A binder for this site on the DUF4258 domain-containing protein had to meet three kinds of chemistry at once: acidic side chains, nonpolar patches on helices, and the exposed backbone of a strand and its adjoining loop. A series of nanobody (VHH) variants was ranked against it. All structures and outcomes here were computed, so the rankings reflect predicted interfaces and no measured affinity.

Target sequence: MLEEIKSAVLNGRINITDHADEELAYDGILDEDLFHSVLYGEIIEEYPDDKPFPSCLVYGIDQKGRHIHSVWAYSDEHKIAIVITGYIPDPNRWIDHRRRIKC

Starting nanobody: QVQLVESGGGLVQAGGSLRLSCAASGFTDRTYAMAWFRRAPGKEREFVAAILWRSGFKFYTDSVKGRFTISRDHAKNTVSLQMNSLRPEDTAVYYCAALAIHRTTFKSIMYWGQGTRVTVSA

Residues were numbered sequentially along each chain, without an antibody numbering scheme. In the starting model, CDR1 reached target V9, D21, D31, E32 and F35, CDR2 lay along target E32 to Y40, and CDR3 followed the strand at target I14 to I16. Each trial made one or more swaps in the binder and was compared with the parent sequence, the best design up to that point.

Trial 1 combined R30->S + M110->A. In CDR1, R30 had formed salt bridges with target D21 and D31, while M110 in CDR3 had rested against target N11 and G12. The pair was strongly disfavored by the calculation. Neither new residue kept a stable contact, the pose shifted, and binder F106 left target D18. Lost charge pairing was a plausible cause, although the two swaps were not separated.

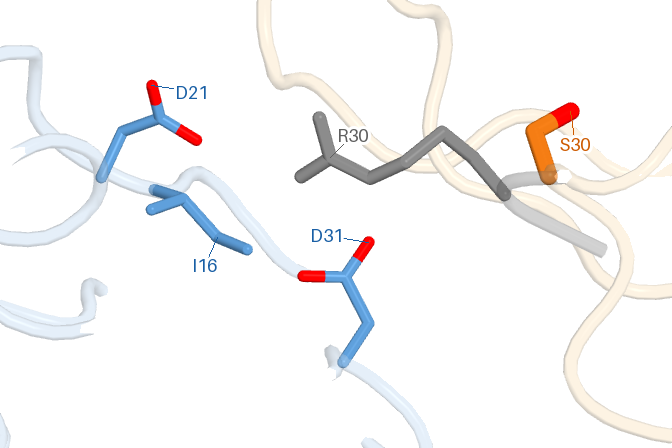
R30->S near target I16, D21 and D31, with the old side chain gray, the new one orange and target residues blue. The close-ups each come from a single predicted structure, whose polar contacts are dashed; a bond that most other predictions lack is treated as absent in the text.

Trial 2 made the swap K58->T at a CDR2 position with no persistent target contact. It was predicted to strengthen binding, and T58 entered the parent sequence. Threonine made no lasting contact either, so the contacts did not explain the gain.

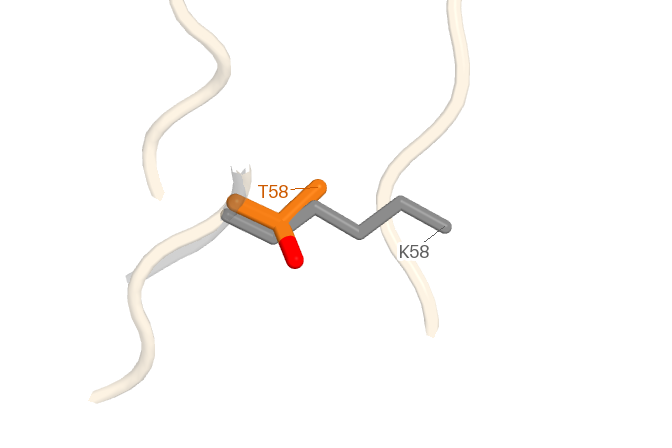
K58->T, with no target residue close enough to be drawn.

Trial 3 tested S108->W in CDR3. The serine had nestled against target G12, R13 and I14, hydrogen bonding to the backbone of G12 and I14 and pairing its own backbone with that of I14. Predicted binding weakened sharply. The variant could not be placed reliably on the target, probably because an indole was too large for so close an approach.

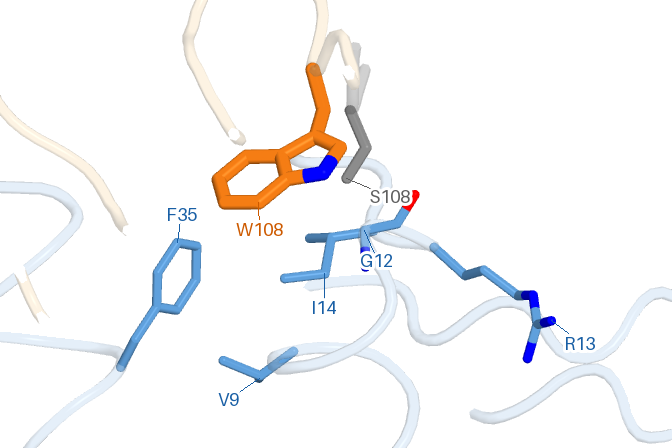
S108->W laid onto the parent's pose, near target G12, R13 and I14.

In trial 4, Y32->N replaced a CDR1 tyrosine that had hydrogen bonded to the backbone of target V9 and leaned on target E32 and F35. The swap was expected to hurt greatly. No dependable pose emerged. Asparagine presumably lacked both the reach for that bond and the ring surface to cover the helix.

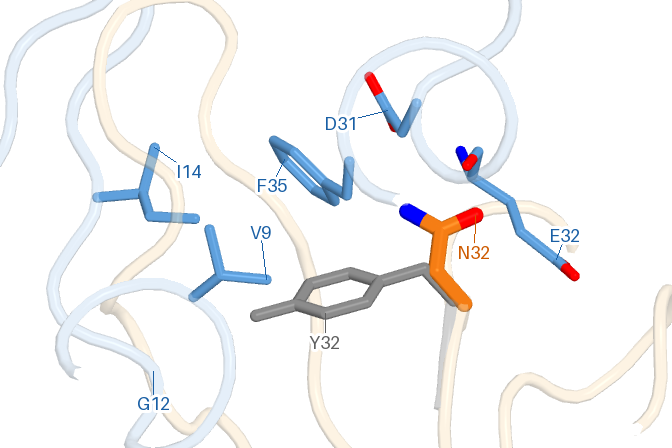
Y32->N laid onto the parent's pose, near target V9, E32 and F35.

Trial 5 introduced R30->H, exchanging the arginine that had bridged target D21 and D31. The calculation strongly disfavored it. Histidine held no consistent contact, and a new salt bridge from binder R103 to target D31 did not compensate. A shorter, mostly neutral side chain was apparently a poor partner for the two carboxylates.

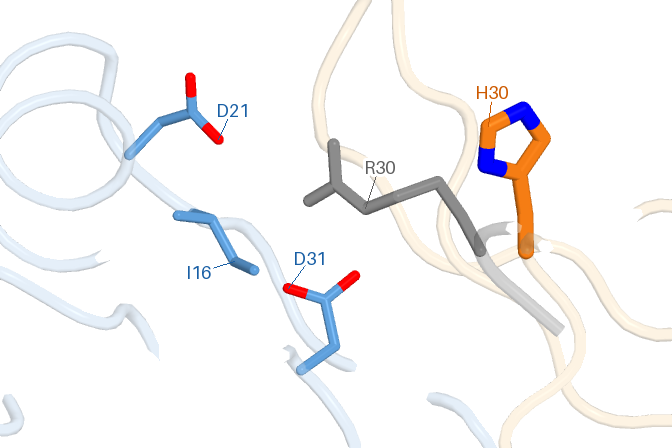
R30->H beside target I16, D21 and D31.

Trial 6 examined F106->P in CDR3. The phenylalanine had contacted target I16, D18 and D21 and shared a backbone hydrogen bond with I16. Binding was predicted to weaken substantially. Proline kept that bond and the contact with target I16 but reached neither aspartate, while binder R30 and I101 lost packing against target D31 and I14, respectively. Its short, rigid ring may have disturbed the surrounding fit.

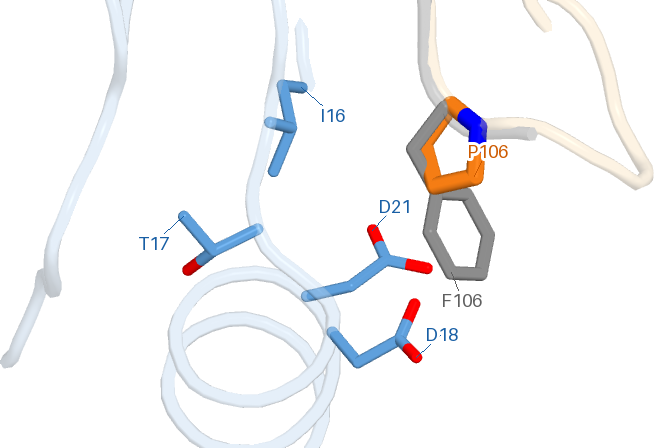
F106->P beside target I16, T17, D18 and D21.

Trial 7 paired I101->Y + K107->Q in CDR3. I101 had sat among target I14, I16, D31 and F35, and K107 had lain against target N15. This combination was heavily disfavored by the calculation and yielded no trustworthy pose. Tyrosine may have overfilled a largely nonpolar patch, but neither swap was tested alone.

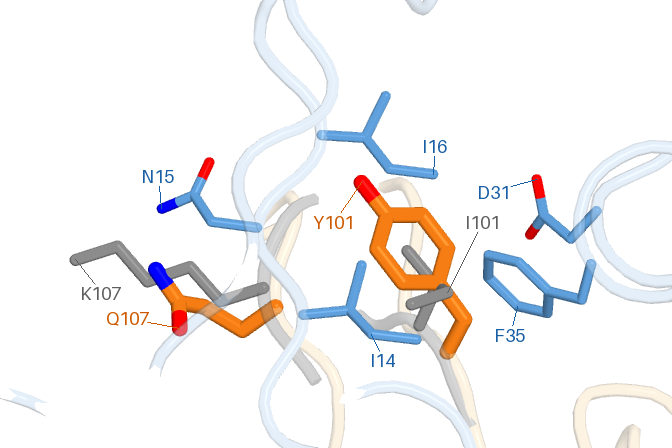
I101->Y + K107->Q with target I14, N15, I16, D31 and F35.

In trial 8, F57->A replaced a CDR2 ring that had touched target H36 and Y40. The swap was expected to help and was carried forward with T58. Alanine retained only the contact with target Y40. The ring thus seemed dispensable, though the contacts did not show why its removal was preferred.

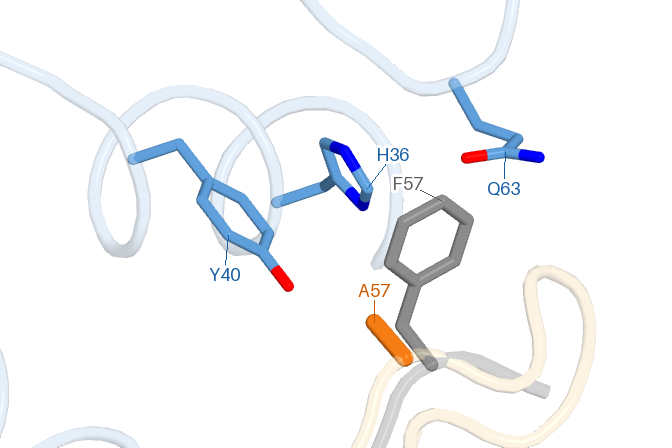
F57->A near target H36, Y40 and Q63.

Trial 9 tested F106->K, where the ring had lain across target I16, D18 and D21. Predicted binding was essentially unchanged, and the parent sequence kept F106. Lysine preserved the backbone bond and contacted target I16 and D21, suggesting that its long aliphatic stem could stand in for the ring.

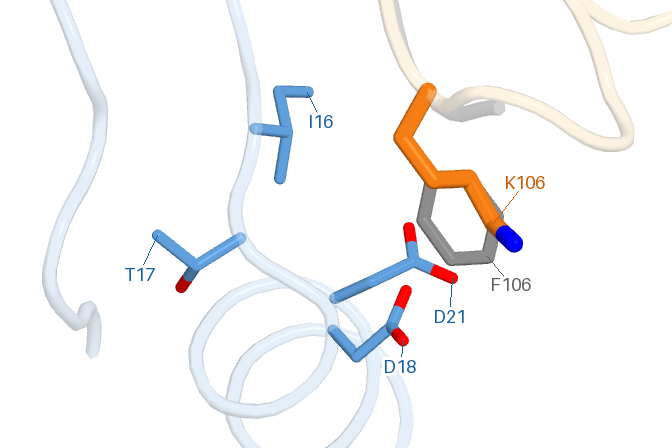
F106->K beside target I16, T17, D18 and D21.

Trial 10 made F106->W at the same contact with target I16, D18 and D21. The calculation disfavored it. Tryptophan kept those partners and added a hydrogen bond to target D18, but binder I101 lost touch with target I14. The larger ring may have gained its bond at the expense of nearby packing.

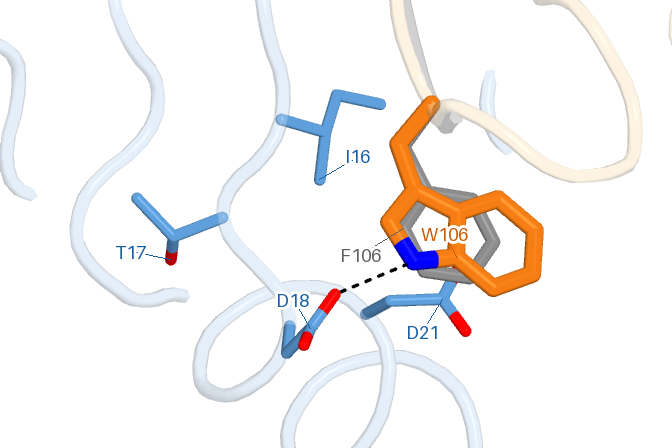
F106->W beside target I16, T17, D18 and D21.

In trial 11, F59->L altered a CDR2 residue that had spanned target L10, L39 and Y40. It was predicted to weaken binding. Leucine reached only target L10 and L39, and binder A57 also lost target Y40, although binder T58 gained a backbone hydrogen bond to it. The broader phenyl ring probably covered this patch better.

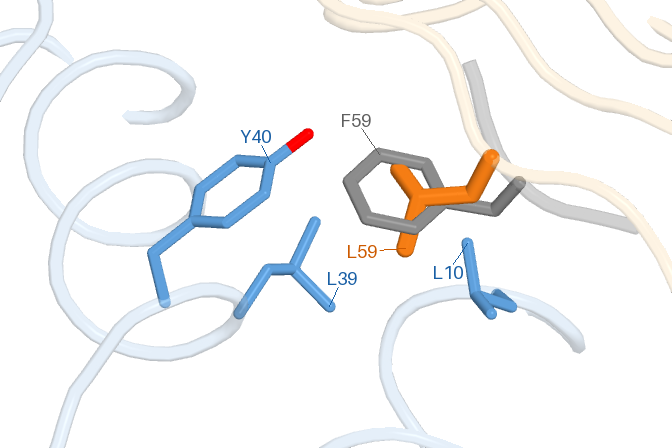
F59->L with target L10, L39 and Y40.

Trial 12 introduced L52->V in CDR2, where leucine had fitted against target E32, H36 and L39. The swap was expected to hurt considerably. Valine only grazed target E32 and L39, and E32 lost a hydrogen bond from binder S55 while gaining a salt bridge with binder R54. The shorter side chain likely left the helix surface underpacked.

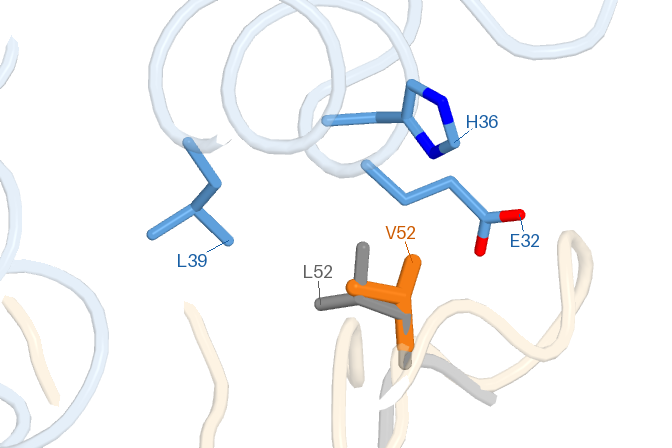
L52->V with target E32, H36 and L39.

Trial 13 combined R30->S + Y32->R. R30 had paired with target D21 and D31, and Y32 had engaged target V9, E32 and F35. The variant was strongly disfavored by the calculation, and its placement was uncertain. An arginine two positions along apparently could not replace the original pair, consistent with the single swaps at both positions.

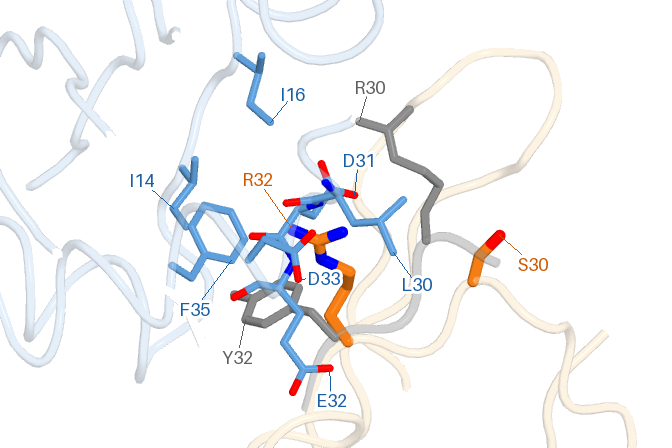
R30->S + Y32->R laid onto the parent's pose, near target I16, D31, E32 and F35.

Trial 14 joined L52->I + F106->Y. L52 had contacted target E32, H36 and L39, and F106 target I16, D18 and D21. Together they were predicted to weaken binding. Tyrosine added a hydrogen bond to target D21, but isoleucine touched only target E32, which again traded a binder S55 hydrogen bond for a binder R54 salt bridge. The resemblance to valine suggested that beta branching suited position 52 poorly, though the tyrosine could also have contributed.

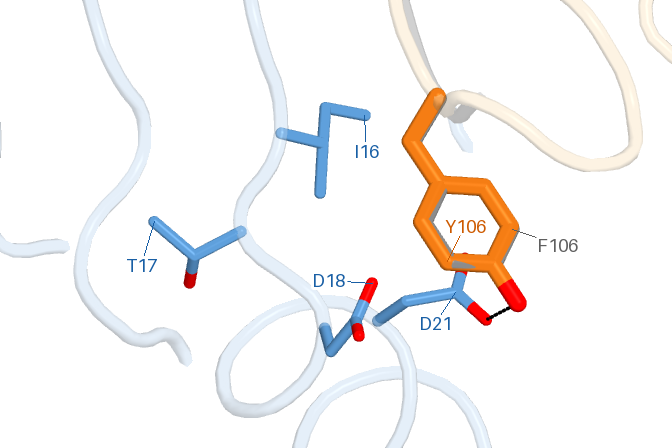
F106->Y beside target I16, T17, D18 and D21.

Trial 15 paired F106->K + M110->V. F106 had covered target I16, D18 and D21, and M110 now touched only target G12. The calculation favored the pair, and both swaps entered the parent sequence. Lysine this time formed a salt bridge with target D21, and valine stayed against target G12. Binder S108 gained packing and a backbone hydrogen bond at target R13, while binder A57 left target Y40. Because lysine alone had been neutral, the gain probably arose from valine or from the combination.

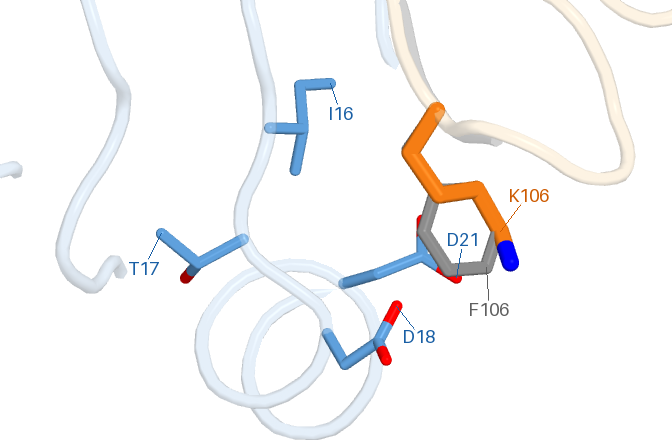
F106->K with target I16, T17, D18 and D21.

Trial 16 tested I101->S + T105->L in CDR3. I101 had lain among target I14, I16, D31 and F35, whereas T105 had only brushed target I16. The swaps were expected to hurt. Serine hydrogen bonded to target D31 but gave up the nonpolar partners, leucine found no stable contact, and binder R30 lost its bridge to target D21. Lost hydrophobic packing was a likely cause, though it was not isolated.

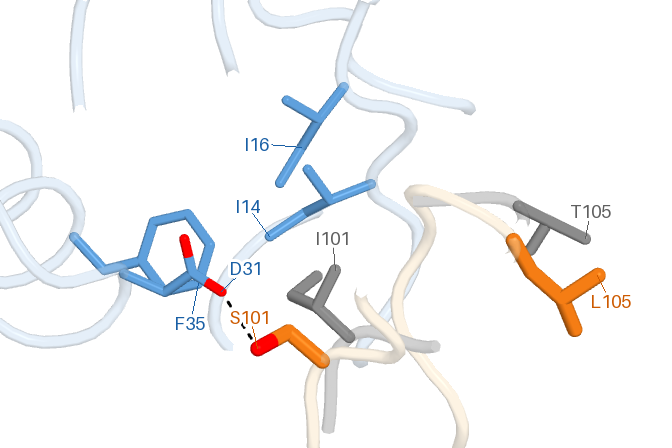
I101->S + T105->L with target I14, I16, D31 and F35.

Trial 17 combined W53->L + S108->T. W53 in CDR2 had made marginal contact with target E32, and S108 had hydrogen bonded to the backbone of target G12, R13 and I14. Predicted binding weakened greatly, and no reliable pose was obtained. Threonine's extra methyl may have crowded the target backbone, or the tryptophan may have supported CDR2; the trial could not distinguish these.

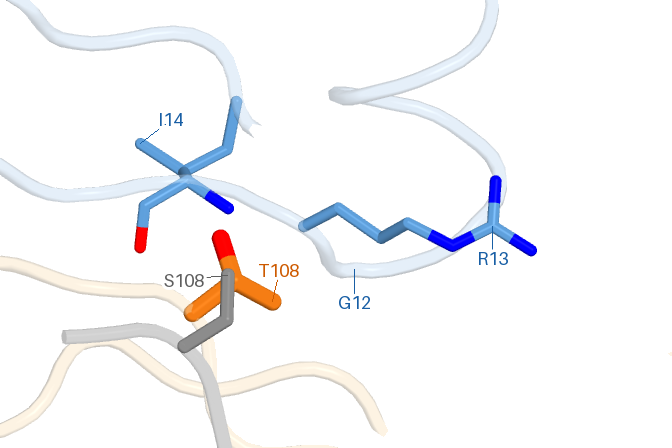
S108->T laid onto the parent's pose, near target G12, R13 and I14.

The best design overall came from trial 15 and carried F57->A + K58->T + F106->K + M110->V. It was strongly favored over the start by the calculation, and its interface was modelled with confidence.

Final nanobody: QVQLVESGGGLVQAGGSLRLSCAASGFTDRTYAMAWFRRAPGKEREFVAAILWRSGATFYTDSVKGRFTISRDHAKNTVSLQMNSLRPEDTAVYYCAALAIHRTTKKSIVYWGQGTRVTVSA

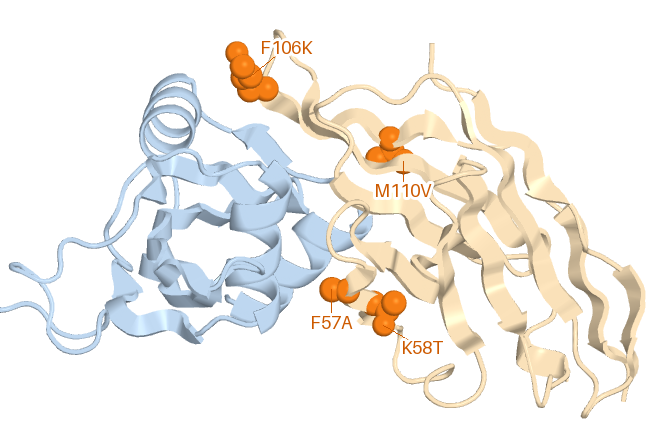
The whole final complex, with the target pale blue, the binder pale orange and side chains that differ from the start as orange spheres.

Overall, the predictions favored a binder matched to each chemical zone. At the acidic patch, they favored a long cation, R30, between target D21 and D31, and accepted phenylalanine or lysine at binder position 106, with lysine ranking best alongside V110. Along the loop and strand, they favored the small hydroxyl side chain of S108, with backbone pairing from binder positions 106 and 108. Over the helices and nonpolar patches, they favored aromatic rings at binder Y32 and F59, leucine at 52 and, on evidence from paired swaps only, isoleucine at 101. Small residues were preferred at binder positions 57 and 58. The predictions argued against bulk at 108, proline or tryptophan at 106, and shorter side chains at 30, 32, 52 or 59, and they generally did not reward a new hydrogen bond that came with lost nonpolar packing.